User: The target is bacterial large ribosomal subunit protein uL18: MGKSLKLQNRAQRKHRIRATVKGTSDRPRLSVHVSNTNVSAQIIDDSKDHTLAAATSVGSKSAKGTLTEKAAWVGAEIAAAAKKAKVTTVVFDRGGKQYHGRIKALAEAAREKGLEF

The starting design is an 88-residue minibinder: SYLAFEVYYEDEDGEERVLRLRVDKDGRVELEGEGDEEILEVLLEMIEEYLPPEEVDRIFEGMLEEVRNEPELYRVVERRLREFRRRQ

How does it sit?

Model: Its first strand pairs backbone to backbone with the target's Arg13 to Thr24 stretch. Its first helix covers target Ile17, Ala19 and Val21, while acidic side chains meet target Lys14, Arg16, Arg27 and Arg94. All structures and binding outcomes here are predicted, not measured. Each round builds on the working design, the best so far, and only improvements are kept.

User: Is A4F+K25H+V67Q an upgrade for binding?

Model: No, it's a predicted downgrade. Phe4 adds packing on target Lys22 and Thr24, and Gln67 hydrogen-bonds to the target's N-terminal backbone. However, His25 loses lysine's salt bridge to target Asp26, and Gly33 its bond to target Lys6, which may outweigh the gains.

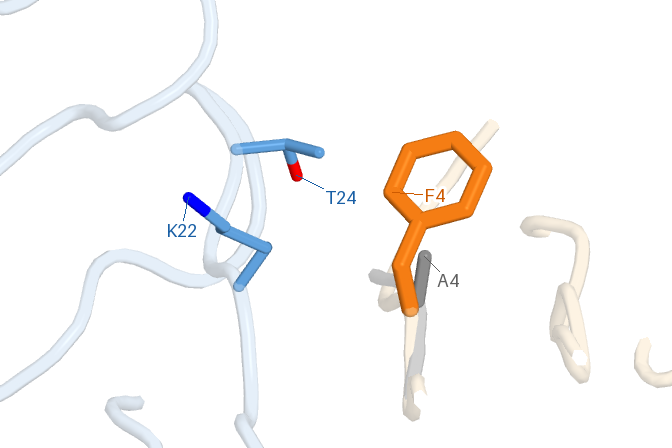
A4F beside target Lys22 and Thr24, with the old side chain gray, the new orange and target residues blue. These views use one predicted model apiece and draw its polar contacts as dashes; some don't hold up in repeat predictions, and the text doesn't count them.

User: Does D11M+L51F reduce affinity?

Model: Yes, predicted affinity falls sharply. Met11 rests on target Gln12 and Lys14, where aspartate made little contact, but Phe51 gains nothing, and Tyr2 loses its hold on target Thr24, Asp26 and Arg27.

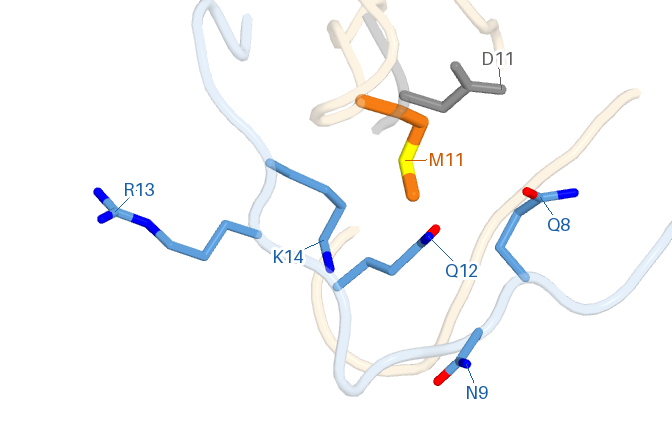
D11M beside target Gln12, Arg13 and Lys14.

User: Would you expect A4Y+E66R to help engagement?

Model: No, I'd expect it to hinder. Tyr4 adds packing on target Lys22 and Thr24, and position 66 has no lasting contact either way. The contacts don't explain the decline.

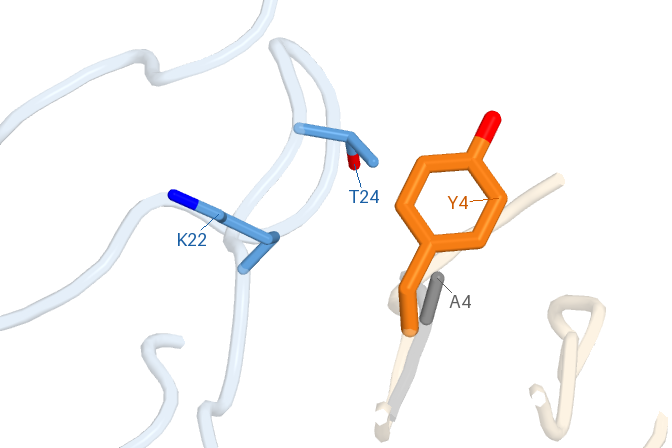
A4Y beside target Lys22 and Thr24.

User: What's your best estimate for A4Y+V7F?

Model: It greatly weakens binding, by this estimate. No reliable pose emerges. Since Tyr4 allowed one last round, I suspect phenylalanine is too bulky where Val7 skims target Ile17 to Ala19.

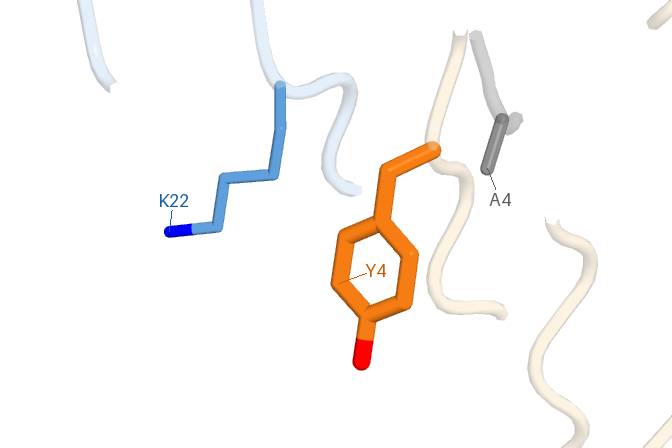
A4Y beside target Lys22.

User: How does A4Y+Y50I+E70N affect recognition?

Model: Predicted recognition improves, making this the working design. Tyr4 lies against target Lys22, Ile50 keeps target Val21 but leaves Arg94, and Asn70 stays peripheral. A compact hydrophobic residue may suit position 50, though no replacement earns the credit alone.

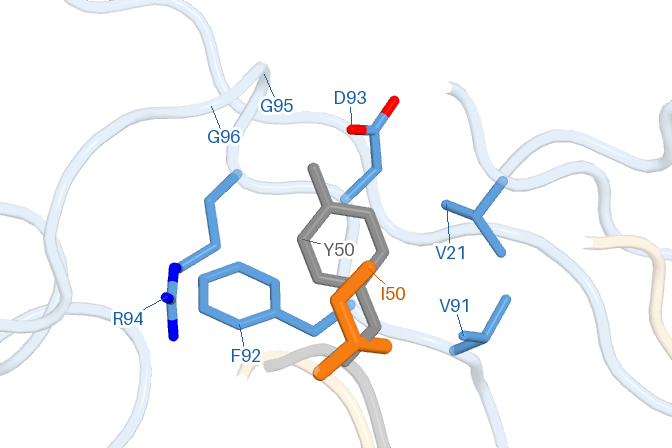
Y50I beside target Val21, Asp93 and Arg94.

User: Is Y9F+L31F+E55V an upgrade on that?

Model: No, it's a large predicted downgrade. Both phenylalanines keep their predecessors' contacts, whereas Val55 gives up the salt bridge to target Arg27, a plausible cause.

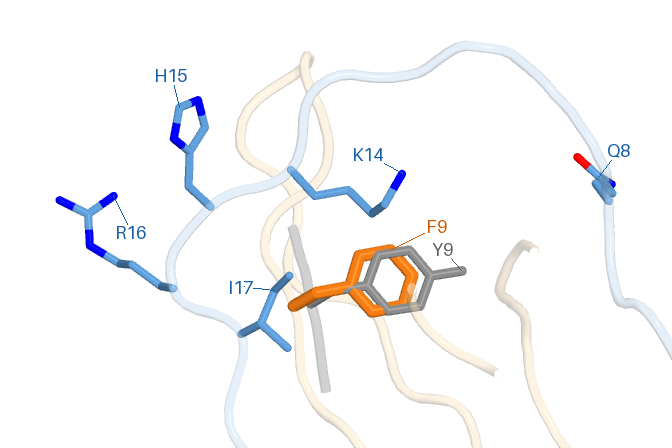
Y9F beside target Lys14 and Ile17.

User: Does D11G+E34D+I50Y reduce affinity?

Model: Yes, modelled affinity decreases. Asp34 still meets target Lys6, and Tyr50 regains target Arg94, so more contact need not be better. Gly11 replaces a marginal contact, but its flexibility might loosen the pairing strand.

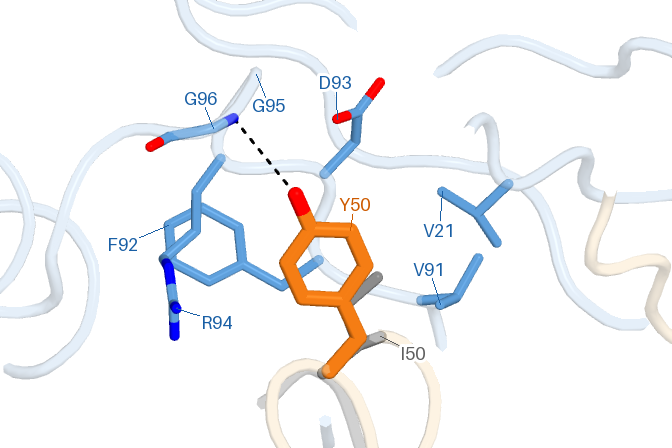
I50Y beside target Val21, Asp93 and Arg94.

User: Should Y2Q+E30L+E34N help engagement?

Model: No, it's predicted to hinder badly. Gln2 loses the ring's packing on target Asp26, Leu30 a faint contact with target Lys3, and Asn34 the contact with target Lys6. The binder shifts, breaking Glu10's backbone bond to target His15.

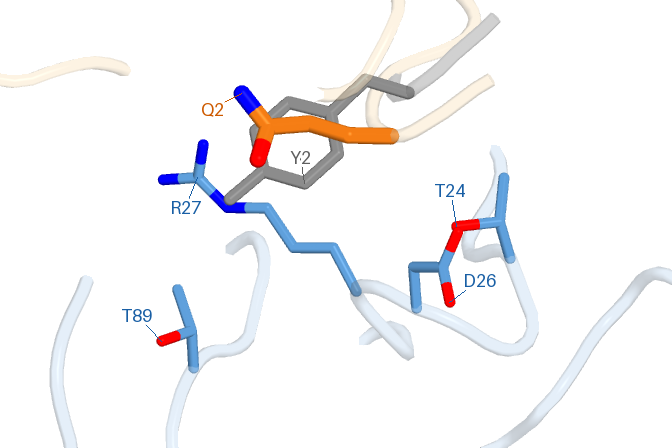
Y2Q beside target Thr24, Asp26 and Arg27.

User: Would you estimate that F5V+E6R strengthens, weakens or preserves binding?

Model: Weakens it greatly, by this estimate. Val5 still touches target Val21. Arg6 keeps the backbone pairing but loses glutamate's additional hydrogen bond to target Thr20, and its positive charge probably repels nearby target Lys22.

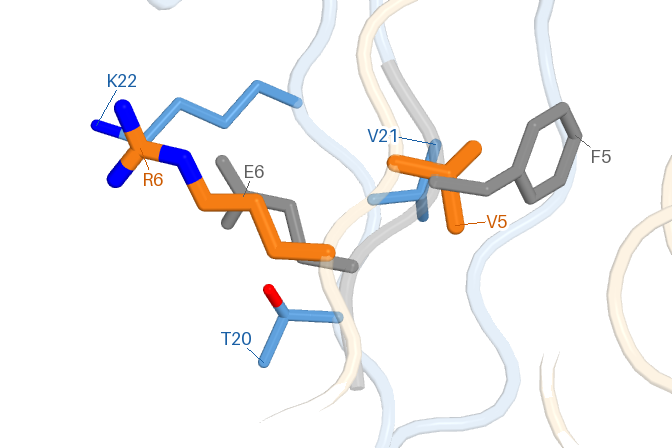
F5V+E6R beside target Thr20, Val21 and Lys22.

User: I wonder what L3Y+E10A+G33Y does to recognition.

Model: Predicted recognition suffers severely. Tyr3 gains a hydrogen bond to target Arg27, but Ala10 loses the salt bridge to target Arg16 and the backbone bond to target His15. Tyr33 forfeits glycine's backbone bond to target Lys6, and the binder moves.

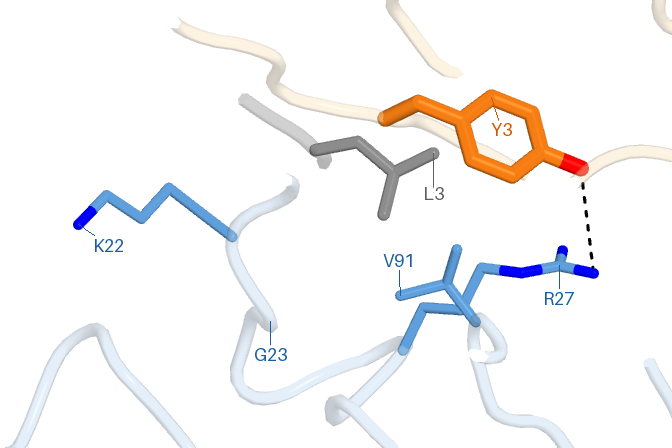
L3Y beside target Arg27 and Val91.

User: Is D11N+M46K an upgrade?

Model: Yes, a predicted upgrade, and both join the working design. Asn11 remains marginal, while Lys46 lies on target Ala19 and Thr20 as methionine did. Glu49 trades its salt bridge with target Arg94 for a bond to target Gly96's backbone. Lysine's long chain may preserve packing while its charge suits nearby target Asp93, but neither replacement is tested alone.

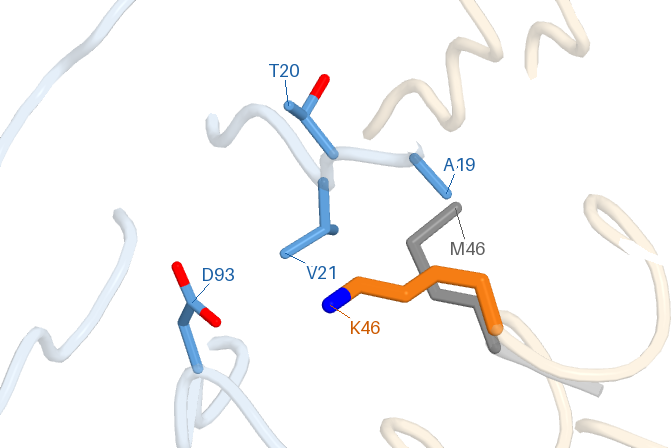
M46K beside target Ala19, Thr20 and Asp93.

User: Does Y4D+L51F reduce affinity?

Model: Yes, computed affinity drops steeply. Asp4 keeps target Lys22 but loses target Thr24, Phe51 only grazes target Arg27, and Tyr2 and Glu49 lose hydrogen bonds. Both rounds with Phe51 so far fare badly, so its bulk may disturb the binder.

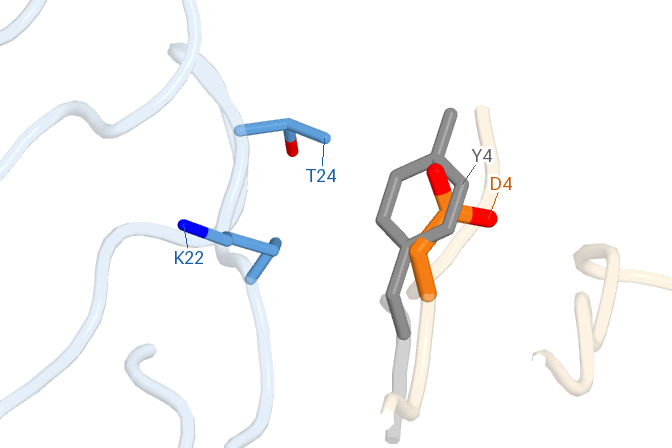
Y4D beside target Lys22 and Thr24.

User: Would you expect R22M+E30D+D36P to help engagement?

Model: No, I'd expect it to hinder greatly. Binder positions 22 and 30 lack stable target contacts before and after. Pro36 removes the salt bridge to target Lys14, perhaps also explaining why Tyr9 lets go of target Lys14 and Ile17.

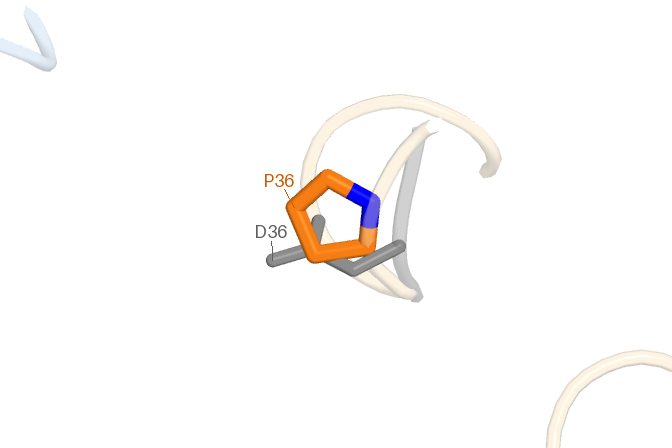
D36P, with the old binder laid onto the new pose and no target residue close enough to draw.

User: What's your estimate for D36Y+I39A+K46A?

Model: Much weaker binding, by this estimate. Tyr36 swaps the salt bridge with target Lys14 for packing on target Arg13. The alanines seem too short to maintain packing on target Lys14, Ile17, Ala19 and Thr20, and the binder repositions.

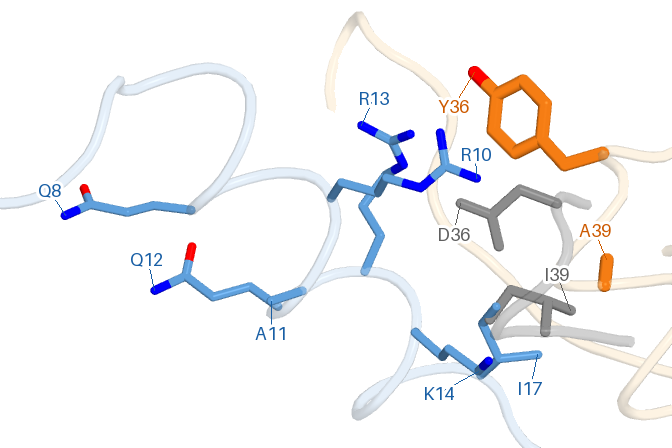
D36Y+I39A beside target Arg13, Lys14 and Ile17.

User: Help me understand how E12L+K46I affects recognition.

Model: It suffers in the prediction. Leu12 still touches target Arg13 but loses the backbone bond there. Ile46 keeps lysine's packing partners without its charge. Either loss could matter.

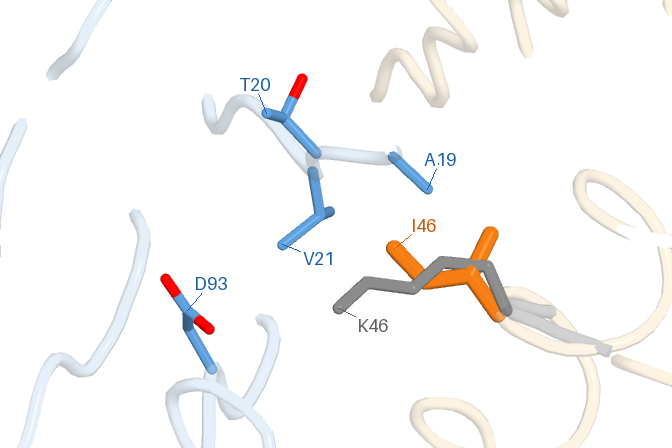
K46I beside target Ala19, Thr20 and Asp93.

User: Is K46A+I50Y an upgrade?

Model: No, it's a major predicted downgrade. Ala46 touches target Ile17 instead of Ala19 and Thr20. Tyr50 keeps target Val21 and adds a hydrogen bond to target Asp93, while Tyr4 and Glu12 lose packing at opposite ends of the paired stretch.

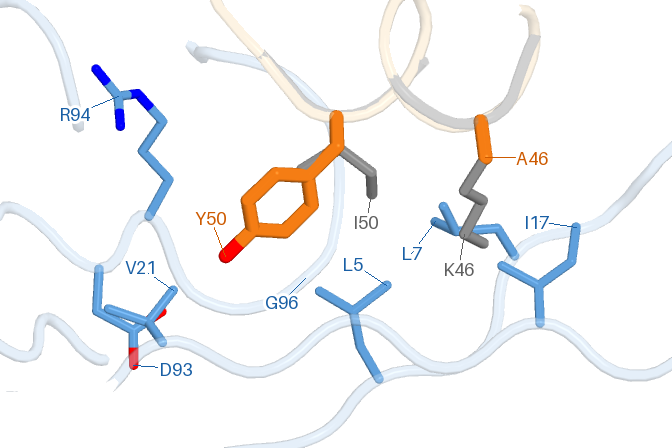
K46A+I50Y beside target Ile17, Val21 and Asp93, with the old binder laid onto the new pose.

User: Does Y2K+G35Y reduce affinity?

Model: Yes, predicted affinity decreases. Lys2 loses packing on target Asp26 and puts a positive charge beside target Arg27. Tyr35 loses the backbone bond to target Lys6, which may depend on glycine's flexibility.

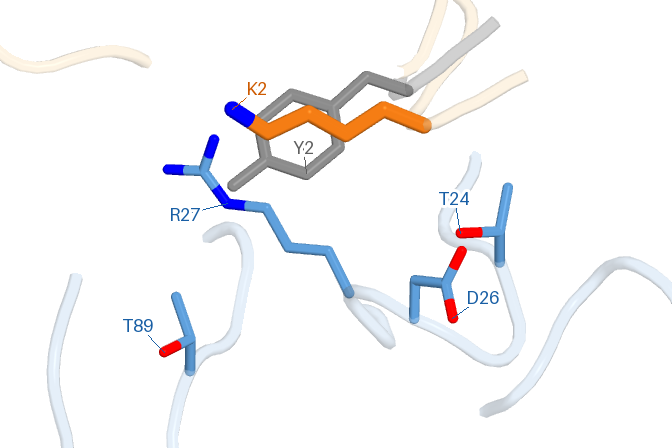
Y2K beside target Thr24, Asp26 and Arg27.

User: Should V7L+E32M help engagement?

Model: No, it's expected to hinder strongly. Leu7 still meets target Ala19, but Met32 loses target Lys3, and the binder shifts, shedding contacts at its positions 2 to 4. As with phenylalanine, extra bulk at position 7 may be responsible.

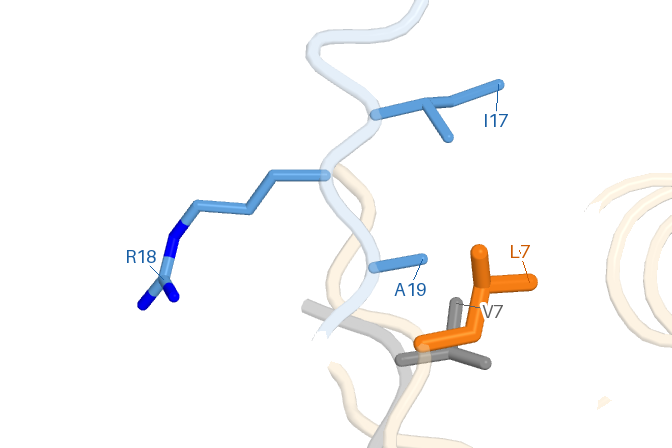
V7L beside target Ile17, Arg18 and Ala19.

User: Which design is best overall?

Model: The one carrying A4Y+D11N+M46K+Y50I+E70N, which has a confidently modelled interface and is predicted to bind better than the start: SYLYFEVYYENEDGEERVLRLRVDKDGRVELEGEGDEEILEVLLEKIEEILPPEEVDRIFEGMLEEVRNNPELYRVVERRLREFRRRQ

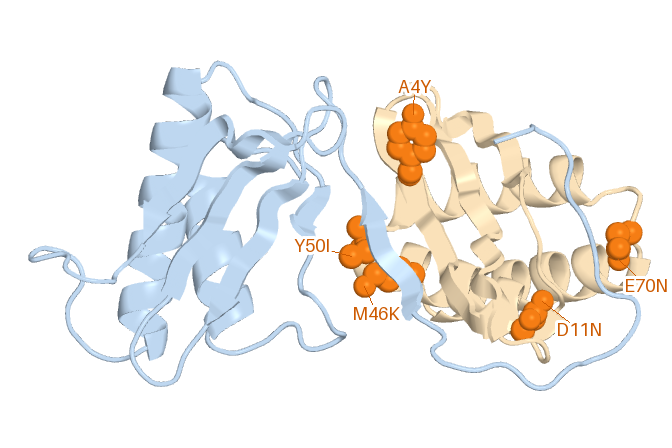
The final complex, target pale blue and binder pale orange, with side chains that differ from the start as orange spheres.

User: What does this target want from a binder?

Model: The predictions favor an intact pairing strand, with aromatic Tyr2 and Tyr4 near target Thr24 and small Val7 against target Ala19. They favor acidic Glu10, Asp36, Glu38 and Glu55 facing the target's basic Arg16, Lys14 and Arg27. On the binder's helix, they favor hydrophobic Ile39 over target Ile17, long Lys46 across target Ala19 and Thr20, and compact Ile50 on target Val21.

They disfavor extra bulk at binder positions 7 and 51, positive charge at 2 and 6, alanine at 39 and 46, and tyrosine in place of Gly33 or Gly35, whose backbones hold target Lys6. Because the replacements come in groups, each of these preferences remains an inference.